# Antibody substitutions against an ArsR/SmtB family regulator

The target is a metalloregulator ArsR/SmtB family transcription factor from Pseudomonadota. Its site is mostly helical, with charged and polar side chains surrounding a small hydrophobic patch.

Target sequence: MDMKQMEKNSAQAVTVLKAMANERRLQILCLLLETELSVGQLSQQLDLSQSALSQHLAWLRRDGLVDTRKEAQTVYYSLKSREVKALIAVLHQLYCE

Starting antibody Fv: VH: QVQLQQSGAELVRPGTSVKISCKASGYNFAKSYMGWVKQRPGHGLEWIGDILPGVGATNYNEKFKGKATLTADTSSSTAYMQLSSLTSEDSAVYFCATGKLVLKYWGQGTTLTVSS VL: DIQMTQSSSSFSVSLGDRTTITCKASEDVYGVVAWFQQKPGNAPRLLISGFGKLQTGVPSRFSGSGSGKDYTLSITSLQTEDVATYYCQQSLVKPYTFGGGTKLEIK

Structure prediction before any mutation:
């Protein structure tokens, strides 16, 4: 692996880690670990306003941790990859059990 | 302490429906997934699906779509699984189980016998 | 769906011996594998959660290891109360899936 590829891989990892470095964003990611959820469902589960939640979801989406799926008039959020799921599962296992 | 108490054994005829209950205590029922597992003699364990009671979000194993319907009542902290169009293949012990990312706490099991 | 395969359905082990039970996933499950013990008439008991984490109240003679697709449950110094059926399970992707089970018997 050359130096340019190492720098690109490290930057991608740092972006994911920075996006996860927030208590509310970790809580969102933990809830999405098991299923997709809408903003309203996440808001109800976290007792967090939809406006505050949307700001966190925008960050997570921008940095590639979550994807969206539209069904009728509802937008559902899910974790983007198995790698993100595995990372969240490790953190959950170490600190939330 | 987390406890899951399931409804009693059922003996039913083919073609009917049954509803098995799982009453939970000792944790936040609305914010934790409740899963359901089927065990037939000699067939091991099969995950049926789960429900997040506070919002009603469900996940089903494709094998059980149309067979099982999962619901929950947060006011009574009780999860339900309805099994429809019963056949002898549905004869099994059914467990409810909960935990974060893992099925840590299990009910005692409900034996369903489908007999003509 | 991710299949979990336990190649041995049963085998006999002497008291006090070390034994291992293997489980192979059809896809990488990144260490998110649990192990359950079940005795006749009882619900499964969680022994090991993801990444080899031993559950409270489970004897330290049990351990879980593995990576990628290949996972093992180890029991050192087998005791009579360890006679049971053991299941692996992946919980990374729904539907969660179990191995077919491995029954331990005493020689």

Numbering is sequential along each chain. Antibody residues are marked heavy or light, and unmarked residues belong to the target. All structures and binding effects here are computed predictions, not measurements.

## Light K53H and light L92E

How does a design fare with histidine in CDR-L2 and glutamate in CDR-L3?

It ranks far worse than the start, which remains the running best. Light K53 lies against Q93, hydrogen-bonds to its backbone and forms a salt bridge with E97, while light L92 rests on R82, K85 and A86. Losing either set of contacts could matter, but the variant cannot be placed reliably on the target.

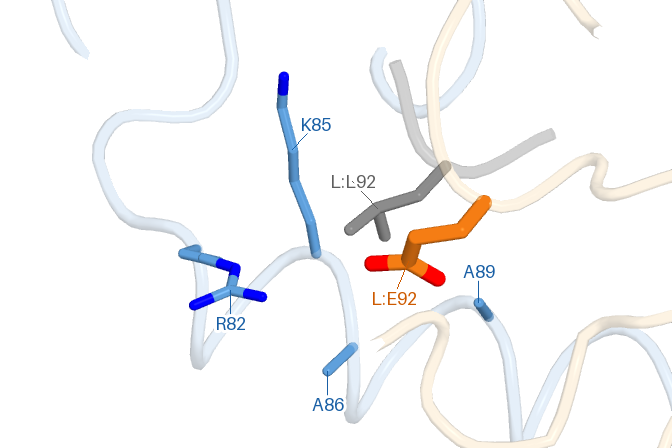
Light L92E beside R82, K85 and A86, with the old side chain gray, the new one orange and target residues blue. Dashes in these pictures mark polar contacts in a single prediction; the description keeps to bonds found in a majority of the models.

## Heavy A30S

What does adding a hydroxyl in CDR-H1 do?

The ranking is essentially unchanged, so the substitution is dropped. Alanine and serine both only graze Q45, apparently leaving the hydroxyl little to do.

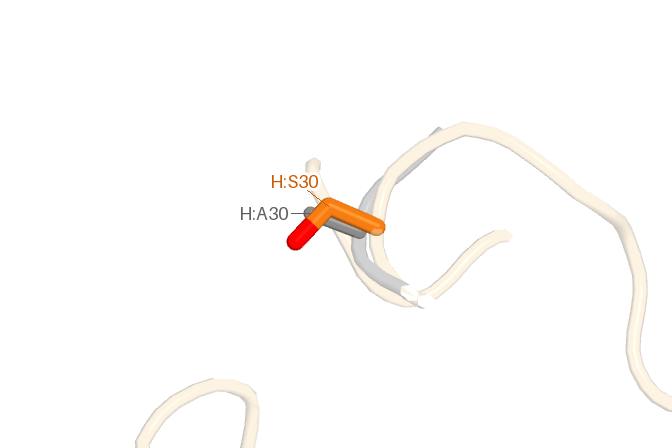
Heavy A30S, with no target residue near enough to draw.

## Heavy V55L and light F51P

What follows from leucine in CDR-H2 and proline in CDR-L2?

The design ranks level with the start and is not kept. Heavy L55 meets Q41 and Q45 just as valine does. Proline gives up the phenyl ring's packing against A89, V90 and Q93, and light S49 loses its hydrogen bond to Q93. New contact between light V32 and A89 may compensate.

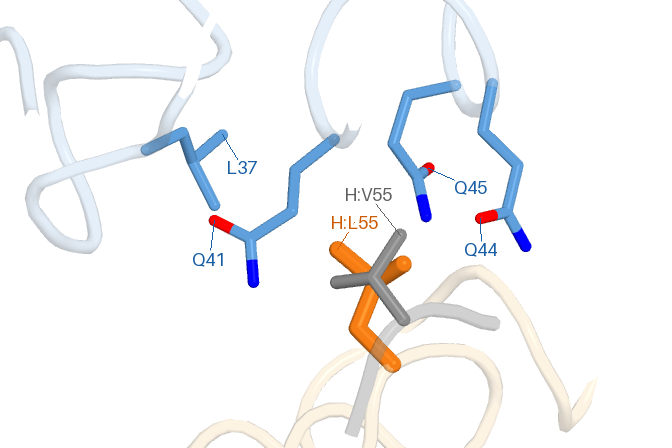
Heavy V55L among L37, Q41, Q44 and Q45.

## Heavy A57V and light V93E

Where does a design with valine in CDR-H2 and glutamate in CDR-L3 rank?

It ranks higher and becomes the running best. Light V93 simply leans on R82, whereas glutamate forms salt bridges with R82 and K85. Heavy position 57 only skims T35, L37 and Q41 before and after. Charge pairing is the likelier explanation, though neither substitution is tested alone.

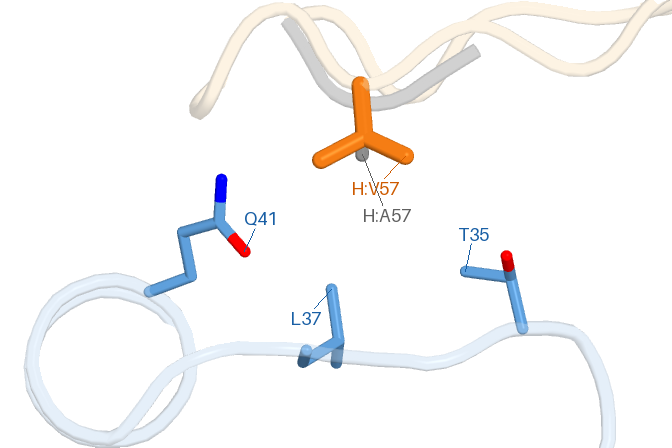
Heavy A57V near T35, L37 and Q41.

## Light G50L and light K94E

What happens when CDR-L2 takes a leucine and a CDR-L3 charge is reversed?

Predicted binding stays about the same, and the running best stands. Light position 50 bonds to Q93 through its backbone, which leucine preserves. Light E94 gives up lysine's salt bridge, hydrogen bond and packing with E34, and heavy K31 loses Q45 and D47. New contacts with T35, K85 and A86 may offset these losses.

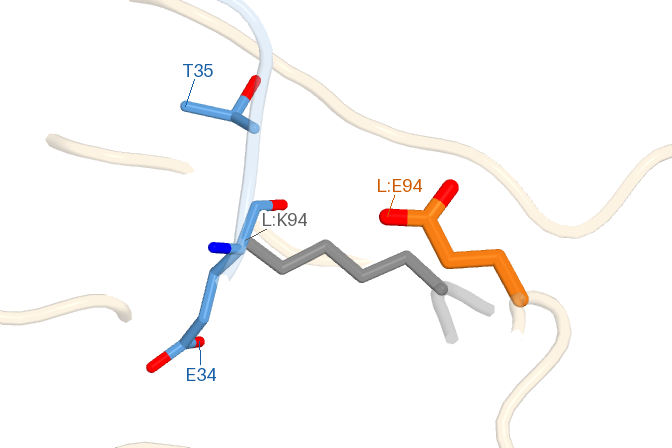
Light K94E beside E34 and T35.

## Heavy V55N, light V32S, light F51G and light L92N

What comes of exchanging hydrophobic residues across four loops for polar ones or glycine?

The result is a large predicted loss, and the design is discarded. In the running best, heavy V55 contacts Q41 and Q44, light F51 covers A89, V90 and Q93, light L92 meets R82, and light V32 brushes A89. The variant has no dependable modelled arrangement, so the idea that too much packing disappears at once remains an inference.

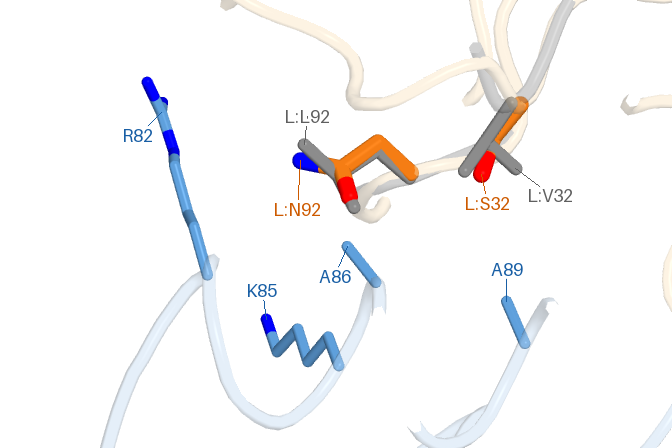
Light L92N and light V32S, laid onto the earlier design's pose, near R82, K85, A86 and A89.

## Light E27Q, light S49Y, light F51W and light Y96N

How does removing a charge and redistributing the light chain's aromatic rings affect the ranking?

It hardly moves, and nothing is carried forward. Light Q27 loses the salt bridge to R82, and light N96 the hydrogen bond to E34. In the framework, light Y49 packs against Q93 instead of bonding to it, while light W51 retains only V90. Fresh contacts elsewhere, including heavy K100 with E97 and light D28 with R82, may restore the balance.

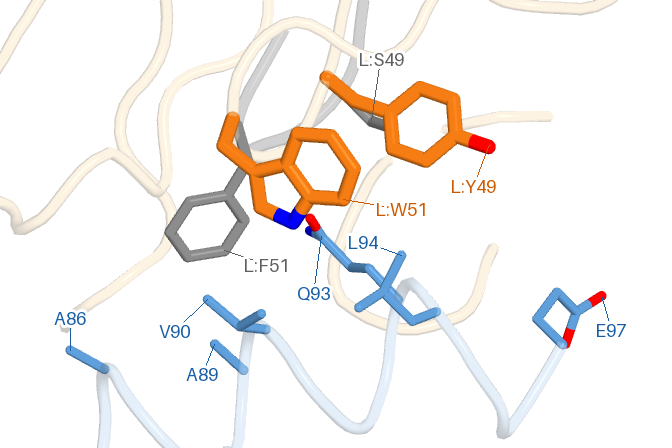
Light F51W and light S49Y near A89, V90, Q93 and E97.

## Heavy L101W and light Y30W

What is the effect of tryptophan in both CDR-H3 and CDR-L1?

The design is predicted to bind more weakly and is set aside. Heavy W101 still reaches L33 and A89, but packs against E34 without leucine's backbone hydrogen bond. Light W30 stays on E83 and A86 but loses tyrosine's hydrogen bond to E83. Light G50 also loses its bond to Q93, suggesting that the larger rings disturb the fit.

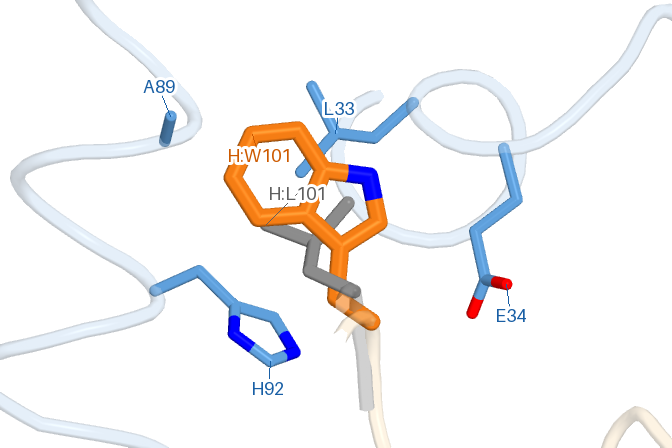
Heavy L101W among L33, E34, A89 and H92.

## Heavy Y33Q

How does glutamine compare with tyrosine in CDR-H1?

It brings a predicted gain and joins the running best. Tyrosine lies against E34 and T35; glutamine keeps E34, while heavy V57 takes up T35. Heavy D50 no longer crowds the similarly charged E34, although light K94 loses its packing and salt bridge there. The gain belongs to this substitution alone, perhaps because a slimmer polar side chain fits better beside E34.

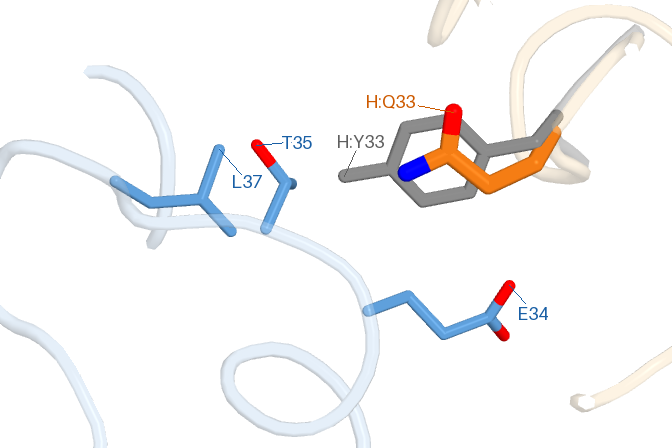
Heavy Y33Q beside E34, T35 and L37.

## Light Y30K and light V32L

What do lysine and leucine do together in CDR-L1?

This design is predicted to bind more tightly, and both are carried forward. Light K30 replaces a hydrogen bond to E83 with a salt bridge and still touches A86. The longer light L32 settles against A89, which valine scarcely reaches. Heavy K100 also gains a bond to the C30 backbone. Charge pairing and fuller packing plausibly outweigh heavy D50's renewed closeness to E34.

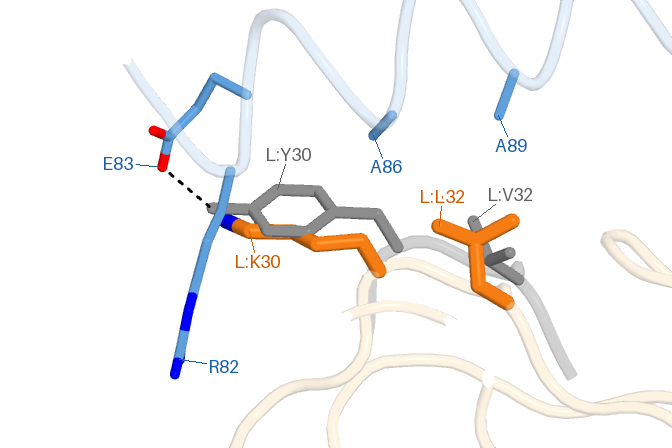
Light Y30K and light V32L with R82, E83, A86 and A89.

## Heavy L52M, heavy G99S, heavy L101A and light K94M

How do methionines in CDR-H2 and CDR-L3 fare alongside serine and alanine in CDR-H3?

The combination ranks lower, leaving the running best in place. Heavy M52 preserves contact with L37 and Q45, and heavy position 99 remains peripheral. Heavy A101 loses leucine's packing with L33 and A89 and its bond to E34. Light M94 cannot form the E34 salt bridge that lysine makes again in the running best. Lost hydrophobic packing is a plausible cause, but is not isolated.

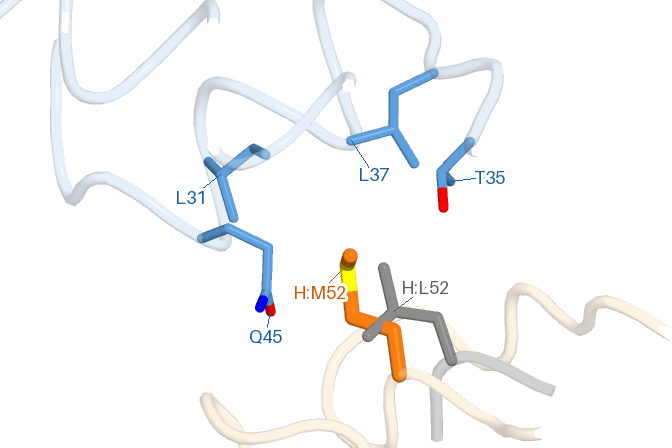
Heavy L52M near L31, T35, L37 and Q45.

## Heavy V55H and heavy L101K

What if histidine and lysine replace aliphatic residues in CDR-H2 and CDR-H3?

A predicted loss follows, and neither is kept. Heavy H55 holds Q41 but loses Q44 and Q45, and heavy A30 and heavy K31 lose bonds to Q45. Heavy K101 retains leucine's contacts, yet brings a charge near the nonpolar L33 and A89. Either change could be responsible.

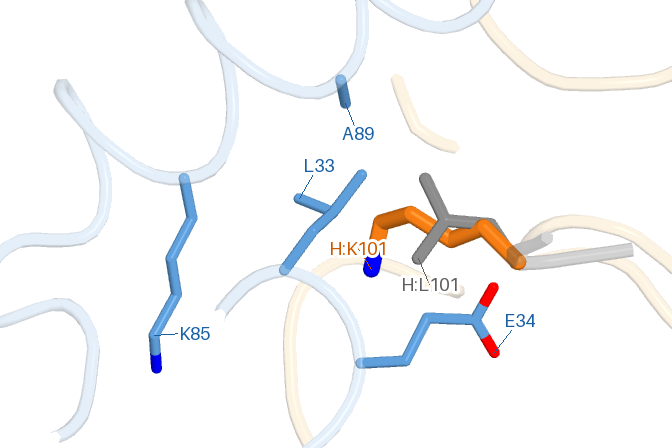
Heavy L101K among L33, E34, K85 and A89.

## Heavy L101G and light Y96F

What results from removing a CDR-H3 side chain and a CDR-L3 hydroxyl?

The design ranks worse and is dropped. Glycine leaves L33 and A89 without their leucine partner, and the backbone bond to E34 goes too. Phenylalanine cannot make tyrosine's hydrogen bond to E34. Since an earlier design tolerates light Y96N, the missing leucine seems the stronger suspect.

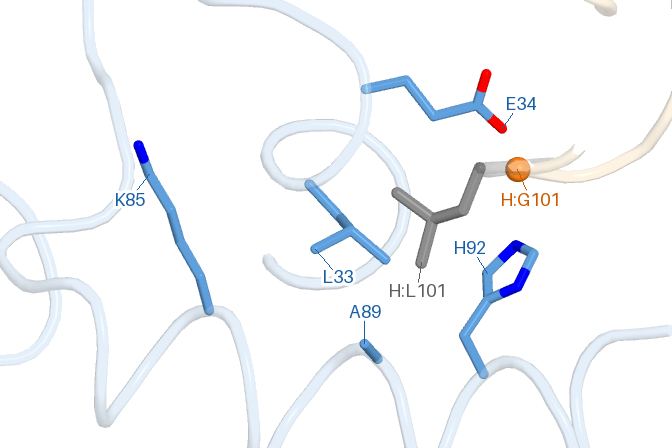
Heavy L101G near L33, E34, A89 and H92.

## Heavy G54R, heavy G56S, heavy V102S and light E93V

Where do an arginine and two serines in the heavy loops, plus a return to valine in CDR-L3, leave the design?

It ranks better, and all four enter the running best. Heavy G54 offers only a backbone bond to Q44; arginine packs against Q44, bonds to its backbone and forms a salt bridge with D47. Heavy positions 56 and 102 make no lasting target contact before or after. Light V93 trades the R82 salt bridge for packing. Arginine's reach probably contributes, though its share is unknown.

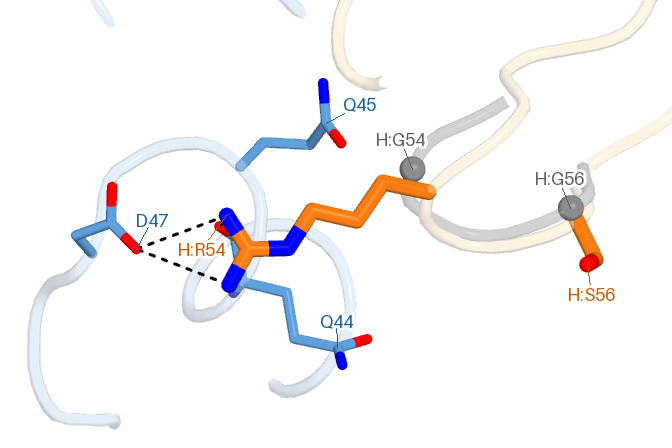
Heavy G54R and heavy G56S with Q44, Q45 and D47.

## Heavy Q33K and heavy R54P

How does lysine in CDR-H1 combine with proline in CDR-H2?

The pair is predicted to bind far more weakly, so the running best holds. Heavy K33 adds a salt bridge to E34, but proline forfeits arginine's hold on Q44 and D47, and heavy K31 loses contacts with Q45 and D47. Disruption of this patch, perhaps worsened by proline's rigid backbone, appears to outweigh the new charge pair.

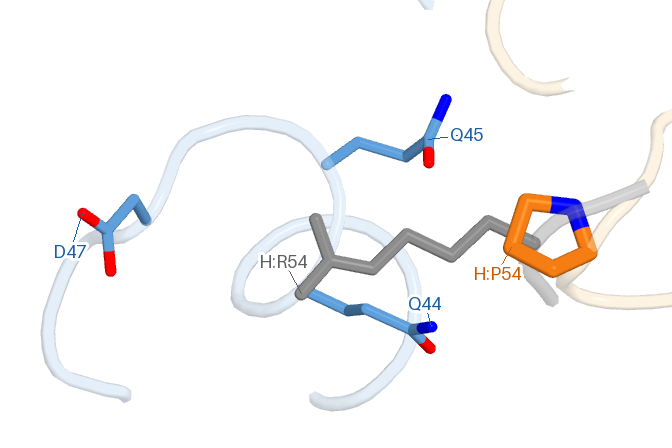
Heavy R54P beside Q44, Q45 and D47.

## Heavy R54S and light Y96F

What about serine at that CDR-H2 position, with phenylalanine in CDR-L3?

This design ranks lower and is not adopted. Serine hydrogen-bonds with Q44 and Q45 but supplies no salt bridge to D47. Light F96 loses tyrosine's bonds to E34 and K85. Both substitutions remove polar interactions, so both may contribute.

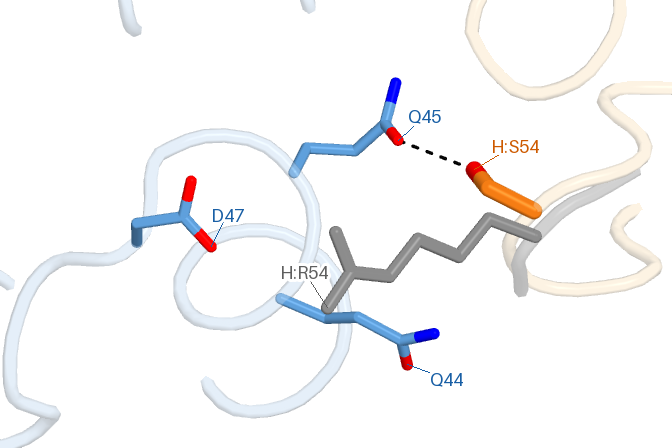
Heavy R54S near Q44, Q45 and D47.

## Light G50Y

What does tyrosine do in place of glycine in CDR-L2?

The ranking stays about even, and glycine is retained. Where glycine only grazes Q93, tyrosine packs against A89 and Q93 and hydrogen-bonds with both, as well as with H92 and E97. Elsewhere some contacts form, while light S49 loses E97 and light L92 loses packing with K85. The contacts do not clearly explain why the richer network brings no predicted gain.

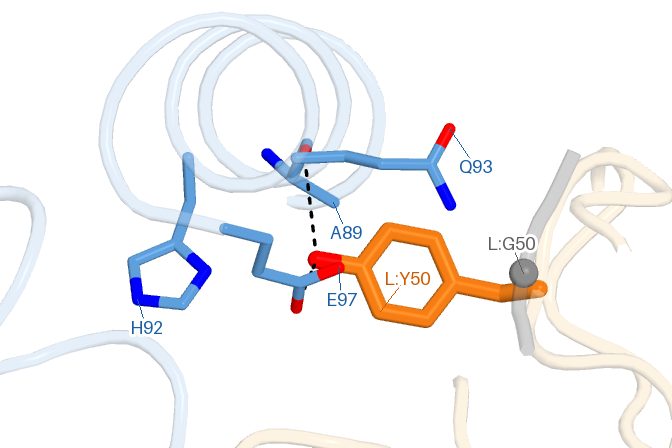
Light G50Y among A89, H92, Q93 and E97.

## The final design

The overall best ranks far better than the start and has a confidently predicted interface. It carries heavy Y33Q, G54R, G56S, A57V and V102S, with light Y30K and V32L.

Final sequence: VH: QVQLQQSGAELVRPGTSVKISCKASGYNFAKSQMGWVKQRPGHGLEWIGDILPRVSVTNYNEKFKGKATLTADTSSSTAYMQLSSLTSEDSAVYFCATGKLSLKYWGQGTTLTVSS VL: DIQMTQSSSSFSVSLGDRTTITCKASEDVKGLVAWFQQKPGNAPRLLISGFGKLQTGVPSRFSGSGSGKDYTLSITSLQTEDVATYYCQQSLVKPYTFGGGTKLEIK

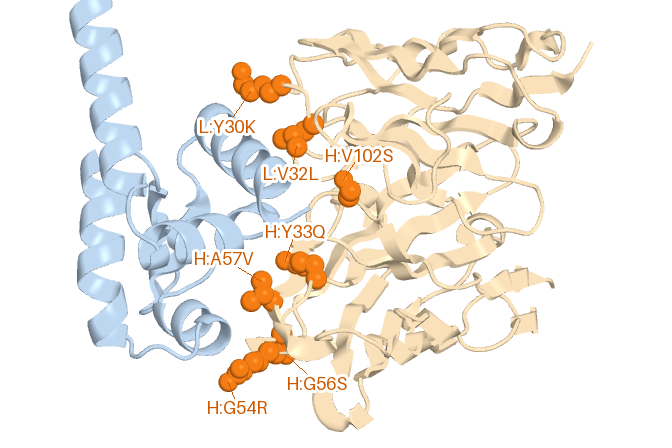
The whole final complex, with the target pale blue, the binder pale orange and side chains that differ from the start as orange spheres.

## What this target wants from a binder

At the hydrophobic patch, the predictions favor medium aliphatic side chains: heavy L101 against L33 and A89, and light L32 against A89. Every design replacing heavy L101, whether with a larger, smaller or charged residue, ranks lower, though each carries other substitutions.

Around the patch, they favor long basic side chains facing acids, with heavy K31 and heavy R54 at D47 and light K30 at E83. Beside E34, glutamine is preferred to tyrosine at heavy position 33, the only gain traced to a single substitution. Light K94 and light Y96 also engage E34, although each is replaced in a design that holds its rank.

Nonpolar packing completes the modelled interface: heavy V55 and heavy V57 around Q41, light F51 on V90, and light L92 along R82 and K85. Light position 93 accommodates valine or glutamate, and extra bulk at light position 50 brings no evident benefit.

The predictions argue against combinations that make light L92 polar, remove heavy R54 or put phenylalanine at light position 96. An added salt bridge or hydrogen bond is best judged alongside whatever the rest of the interface gives up.